Interviewer: This site on acireductone dioxygenase mixes aromatic rings, acidic side chains and exposed backbone. How does a helical minibinder cover the greasy parts while satisfying the polar ones?

Target: MVEAWLYNEEDPSDQREPHRYSPNRPVSMDELDVLGVLRWAIHPSEPDAVARVEQICKDREYKNQDVIIISKEKLPNYEEKLKTFFTEHMHEDEEIRYLLEGSGYFDVRSPGDQWIRIALKAGEMIILPAGMYHRFTLDSTNYLKCQRLFKEDPKWTPLNRSEETDKNSYRTSYVEAFIKTAA

Starting binder: VVSLADLVRLRRARYALSVARTPLRRARRRRRDGDDDDEVAAALAEYERRKRELRAELRRFVRKLREAGRDDEAADLIEYFRERYGITLPR

Here is the predicted structure of the unmutated complex.
Amino acid sequence: MVEAWLYNEEDPSDQREPHRYSPNRPVSMDELDVLGVLRWAIHPSEPDAVARVEQICKDREYKNQDVIIISKEKLPNYEEKLKTFFTEHMHEDEEIRYLLEGSGYFDVRSPGDQWIRIALKAGEMIILPAGMYHRFTLDSTNYLKCQRLFKEDPKWTPLNRSEETDKNSYRTSYVEAFIKTAA
Amino acid sequence: VVSLADLVRLRRARYALSVARTPLRRARRRRRDGDDDDEVAAALAEYERRKRELRAELRRFVRKLREAGRDDEAADLIEYFRERYGITLPR
Repeated sequence: MVEAWLYNEEDPSDQREPHRYSPNRPVSMDELDVLGVLRWAIHPSEPDAVARVEQICKDREYKNQDVIIISKEKLPNYEEKLKTFFTEHMHEDEEIRYLLEGSGYFDVRSPGDQWIRIALKAGEMIILPAGMYHRFTLDSTNYLKCQRLFKEDPKWTPLNRSEETDKNSYRTSYVEAFIKTAA
Repeated sequence: VVSLADLVRLRRARYALSVARTPLRRARRRRRDGDDDDEVAAALAEYERRKRELRAELRRFVRKLREAGRDDEAADLIEYFRERYGITLPR
């Protein structure tokens, strides 16, 4: 089960530190649910782990996948990619990450436009909806290995947060459904 | 009783339909004369599937509102989805 808390933007420490308030301001799984975040717990050592992931892929029409290792030794252009990952952006597709090893942070925006930090570790899968502004960082362990899942014709290019991106139809669909809902 | 899970289900169905409009619109702009494009057909099928799903989820949510005595909220919601998405429910 993932853990989440409000990110303390006044904390000047490295992005890989927890950035908790003192005392901590936890964010519940219900709060993530109403923002459209999907989550599973499937430890890779479980006998049925592969079959469970395959079933999710069938149910959600994920047709392609790869495995990425994020570490100084394994990731080409490591420092530049870390900067790119931590730049606030969205995609025109959902973002699906299943952690096989290690840990890291995904930050998403609350309805009040505050950062929520979501901690993932091995055995946890997260899906961020298209149009949701987010960013990613390693934590202080500086390592993770994850499976990335994609629909058949995915839109990979990140769209950085801007006045233009705010007008994107996937962005406006997300906001209408999860942030400024009439229902 | 209307739960948070019920609300999330409705939000997801609405979101799914709303995002499905974009590929359909884009596919129609790319289509040329005389071509019944597979891209348009696929995007339309997805849009119609999401519309059916939203109608089902809305019906479920409205039923729960009415069972909880929240008939005015149910009526407002029915009108909102009819106006915004063309969803029609039986009375």

Designer: Largely through its first helix. Every structure and binding effect here is computed, not measured.

Interviewer: Take R11K, Y15F and S18A. Binder Arg11 hydrogen-bonds to the target's Val34 backbone, Tyr15 to its Ala130 backbone, and Ser18 to its Ser173. Does the target get a stronger partner?

Designer: Yes, a stronger predicted partner, and our incumbent. Lys11 bonds to the target's Ala177 backbone, Ala18 rests on its Ser173, and Phe15 lies among its Pro129, Ala130, Ser173, Tyr174, Ala177 and Phe178. Shedding hydroxyls may suit this largely nonpolar patch, but no swap earns credit alone.

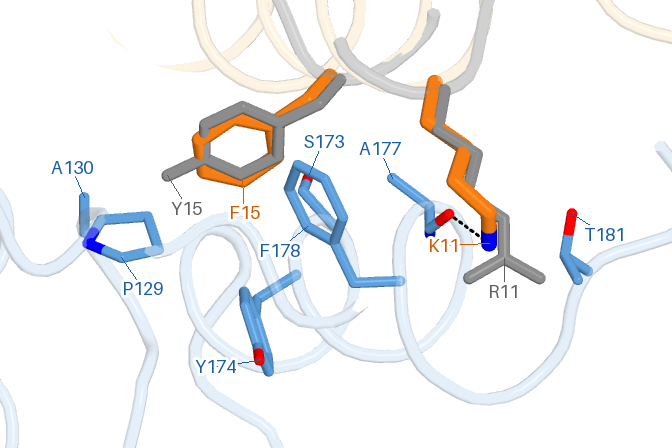
Y15F and R11K near target Tyr174 and Phe178, with old side chains gray, new ones orange and target residues blue. Throughout, dashed lines are the polar contacts of just the one model drawn; the text goes by what most predictions agree on, which may be fewer bonds.

Interviewer: Binder Leu7 grazes target Ala183, and Leu10 has no steady partner. Where do L7R and L10M stand?

Designer: Level with the incumbent in prediction, so it stays. Arg7 leans on Ala183 and Met10 remains unengaged, suggesting both positions are peripheral.

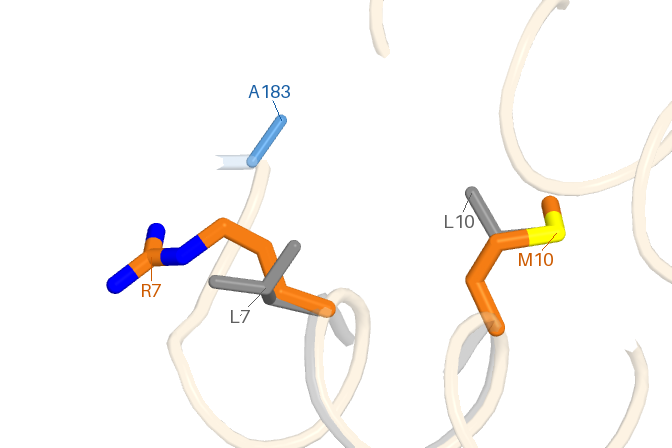
L7R and L10M with target Ala183.

Interviewer: Are K11R, F15M and Y80R a gain or a loss? Lys11 and Phe15 both touch target Phe178, while Tyr80 brushes target Glu176.

Designer: A large predicted loss, with no reliable placement. Arg11 was accommodated at the start, so I suspect the loss of one or both aromatic rings.

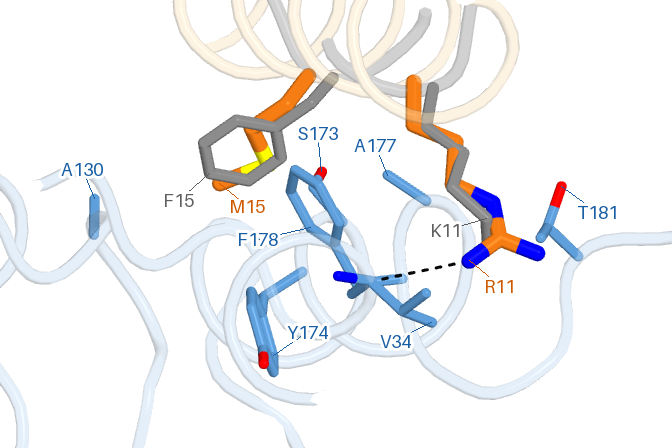
F15M and K11R near target Tyr174 and Phe178.

Interviewer: Should A18S with R25H be avoided? Ala18 meets target Ser173, and Arg25 skims target Ser169.

Designer: Not necessarily; the pair is predicted to be neutral and isn't kept. Ser18 regains its hydrogen bond, perhaps just repaying the cost of shedding water. His25 finds no lasting contact.

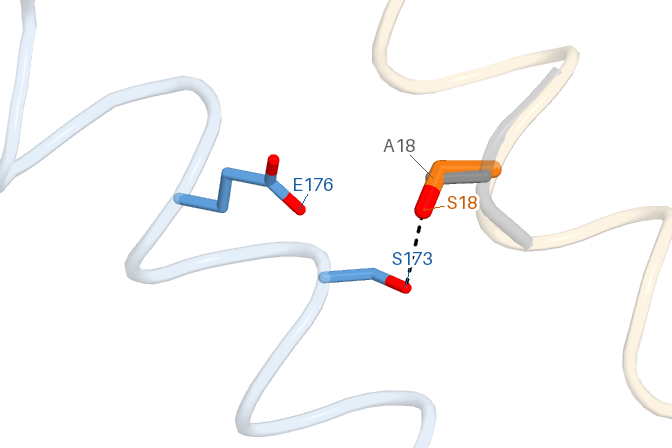
A18S beside target Ser173 and Glu176.

Interviewer: My colleague thinks L7F with K11W binds more poorly. Leu7 grazes target Ala183, and Lys11 bonds to the target's Ala177 backbone. Is that so?

Designer: The prediction agrees, by a wide margin, and the docking becomes uncertain. A rigid indole may not fit where slender lysine reaches the backbone.

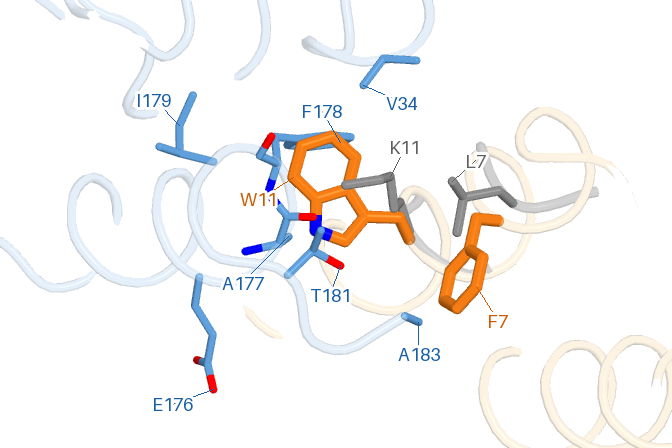
K11W and L7F laid onto the earlier pose, near target Phe178 and Ala183.

Interviewer: Is binding preserved, improved or reduced with L7K, K11E and L77F? Leu7 and Leu77 border target Ala183, and Lys11 holds that same backbone.

Designer: Sharply reduced in the model, with no dependable arrangement. Glutamate is my suspect, since it cannot donate a hydrogen bond to a backbone carbonyl.

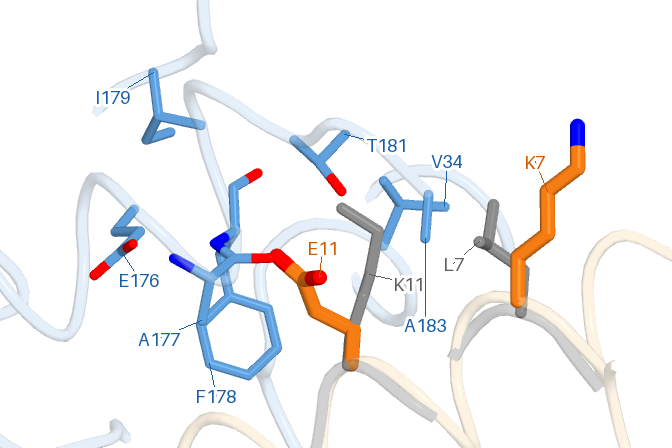
K11E and L7K laid onto the earlier pose, near target Ala177 and Ala183.

Interviewer: Do L7F, R12H and V19L make a stronger partner? Leu7 edges target Ala183, Arg12 bonds to the target's Gly36 backbone and touches its Leu38, and Val19 meets its Tyr170.

Designer: No, an equivalent one in prediction, so nothing changes. Phe7 and Leu19 keep those neighbors, and His12 lies against target Gly36, Leu38 and Phe178. New packing may offset the lost hydrogen bond and binder Arg14's lost salt bridge. Tolerance of Phe7 also points to Trp11 in the earlier loss.

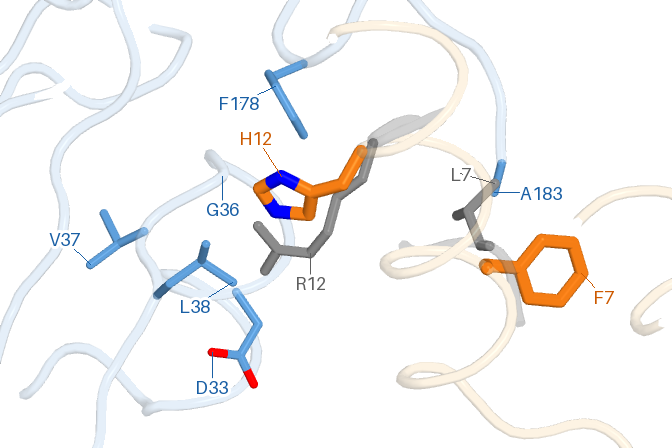
R12H and L7F near target Gly36, Leu38 and Ala183.

Interviewer: Ala18 sits against target Ser173, and Arg84 forms a salt bridge with target Glu176. Where do A18D and R84F stand?

Designer: Far behind the incumbent in prediction, without a credible docking. Adding an acid near Glu176 while removing its positive partner plausibly creates repulsion.

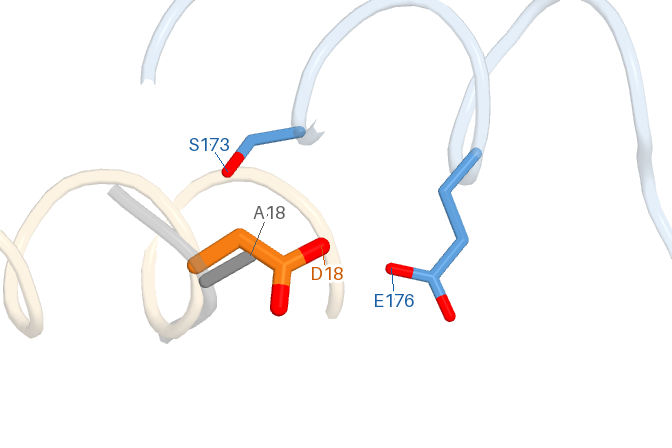
A18D laid onto the earlier pose, beside target Ser173 and Glu176.

Interviewer: Are L7F, R12K and F15W a gain or a loss? Leu7 skims target Ala183, Arg12 bonds to target Gly36, and Phe15 nestles by target Tyr174.

Designer: A heavy computed loss, and the placement is unresolved. Tryptophan may overfill the pocket, though Lys12 could contribute.

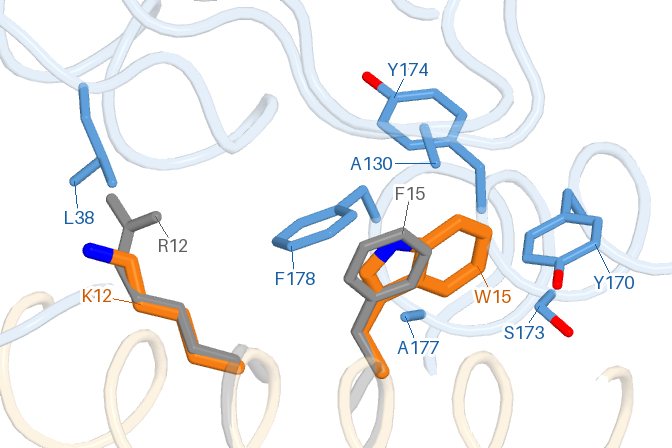
F15W and R12K laid onto the earlier pose, near target Leu38 and Tyr174.

Interviewer: Should R12N, F15I and P23L be avoided? Arg12 and Phe15 hold those same contacts, and Pro23 brushes target Tyr170.

Designer: Together, yes; predicted binding drops steeply, leaving no trustworthy complex. Branched isoleucine probably cannot replace a flat ring, and asparagine lacks arginine's reach.

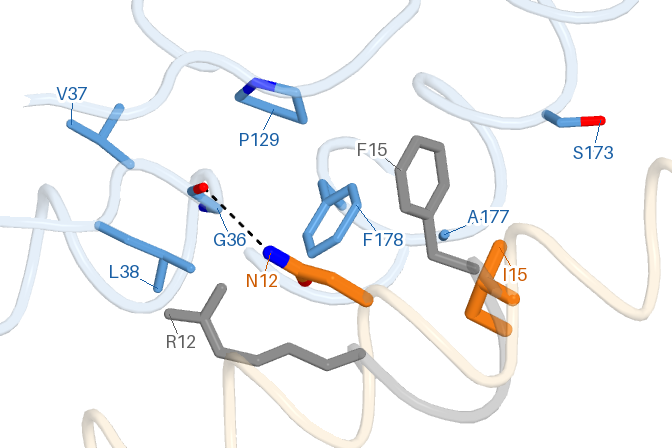
F15I and R12N near target Leu38, Pro129 and Phe178.

Interviewer: My colleague expects R25F with L77F to bind more poorly. Arg25 grazes target Ser169, and Leu77 touches target Ala183. Your opinion?

Designer: Predicted binding is comparable, and the incumbent stays. Phe25 has no steady partner, while Phe77 still meets Ala183, so the extra bulk apparently adds little.

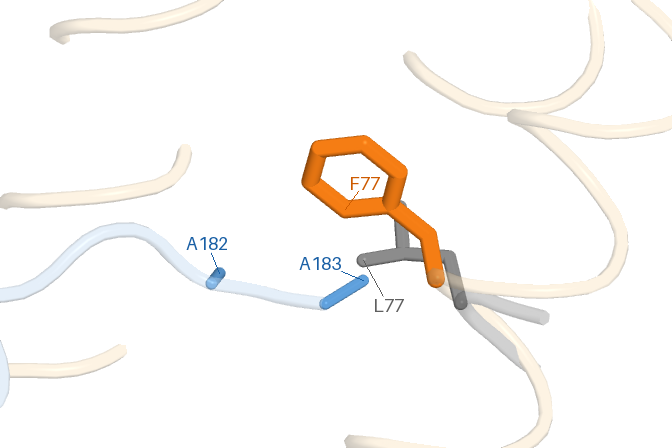
L77F beside target Ala182 and Ala183.

Interviewer: Arg14 forms a salt bridge with target Glu176, while Thr22 bonds to target Ser169 and touches its Tyr170. Do R14H and T22V preserve, improve or reduce binding?

Designer: They improve it in prediction, making a new incumbent. His14 hydrogen-bonds to Glu176 and fits against target Ala177 and Thr181, while Val22 covers Ser169 and Tyr170. Binder Tyr85 also gains a bond to Glu176. Closer packing may outweigh the lost salt bridge, though the swaps' shares are unknown.

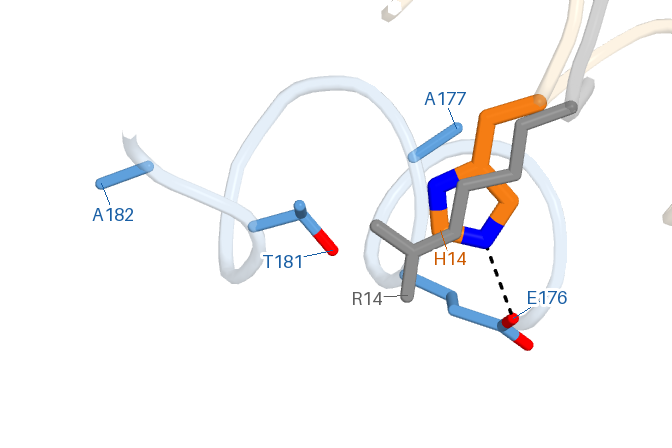
R14H among target Glu176, Ala177 and Thr181.

Interviewer: Lys11 now bonds to the backbone of target Phe178 and Thr181, Phe15 fills its pocket, and Phe61 touches target Ala183. Do K11E, F15W and F61L make a stronger partner?

Designer: No, a much weaker predicted one, with no convincing fit. Glu11 and Trp15 each appeared in earlier large losses, so either could be responsible.

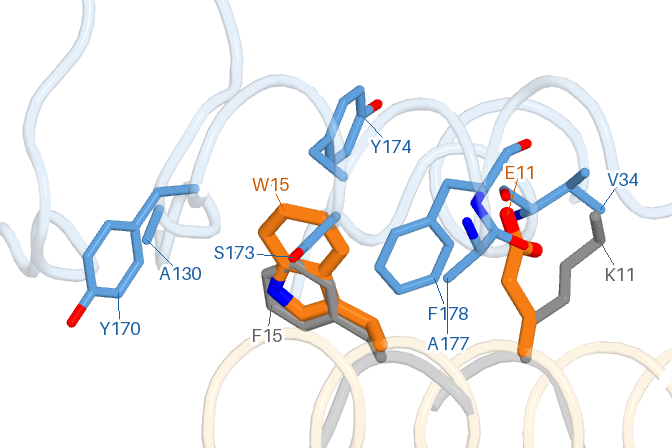
F15W and K11E laid onto the earlier pose, near target Tyr174 and Phe178.

Interviewer: Where do K11L, V22F and R26N stand? Lys11 holds that backbone, Val22 covers target Ser169 and Tyr170, and Arg26 pairs with target Glu92.

Designer: Behind the incumbent in the model. Leu11 touches target Phe178, Thr181 and Ala182 without hydrogen bonding, and Phe22 keeps valine's neighbors. Asn26 loses the salt bridge, and binder His14 its bond to Glu176. Those polar losses probably outweigh the new contacts.

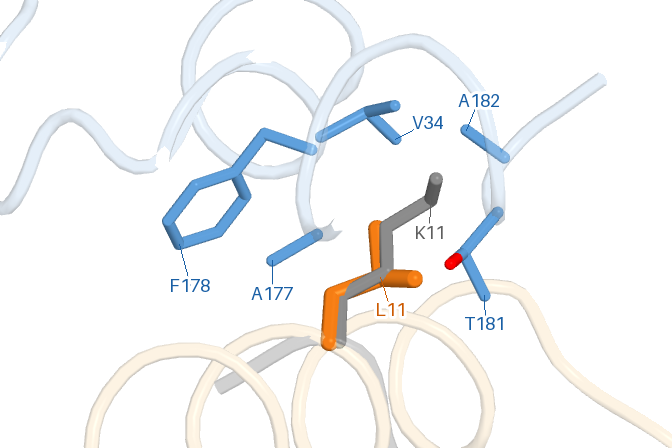
K11L near target Phe178, Thr181 and Ala182.

Interviewer: Pro23 skims target Tyr170, and Asp76 has no steady partner. Are P23N and D76R a gain or a loss?

Designer: Neither, by prediction. Asn23 hydrogen-bonds to Tyr170, binder Arg26 settles against that ring, and Arg76 stays unengaged. Water may compete for a bond at this edge. The incumbent stays.

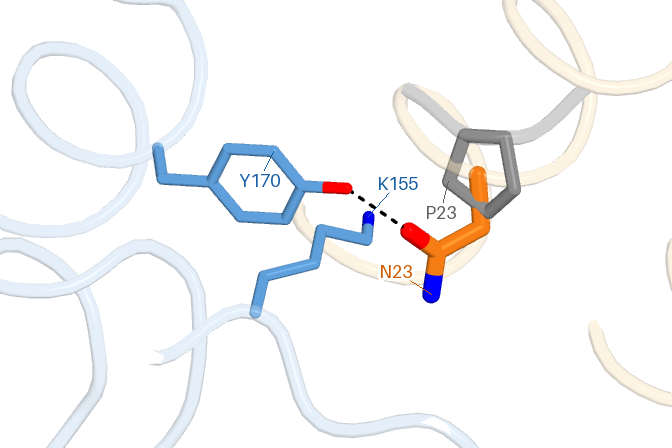
P23N near target Lys155 and Tyr170.

Interviewer: Which design is best overall?

Designer: The one carrying R11K, R14H, Y15F, S18A and T22V, predicted to bind far better than the start, with a confidently modelled interface: VVSLADLVRLKRAHFALAVARVPLRRARRRRRDGDDDDEVAAALAEYERRKRELRAELRRFVRKLREAGRDDEAADLIEYFRERYGITLPR

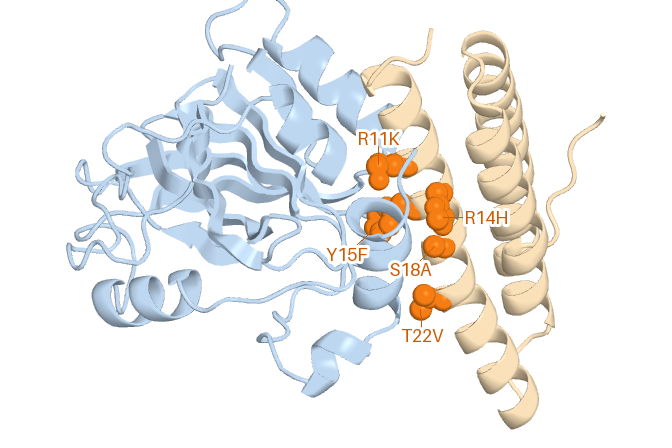
The final complex, target pale blue and binder pale orange, with changed side chains as orange spheres.

Interviewer: What does this target want from a binder?

Designer: The predictions favor a nonpolar stripe along the first helix: Leu4 and Val8 on target Val34, Phe15 beside target Tyr174 and Phe178, a small residue at 18, and Val19 and Val22 on target Tyr170. Around it, they favor a slender hydrogen-bond donor at 11, arginine or histidine at 12, Arg26 for target Glu92, and His14, Tyr80, Arg84 and Tyr85 around target Glu176. They argue against acids at 11 or 18, tryptophan at 11 or 15, and losing the ring at 15, although each of those swaps came alongside others.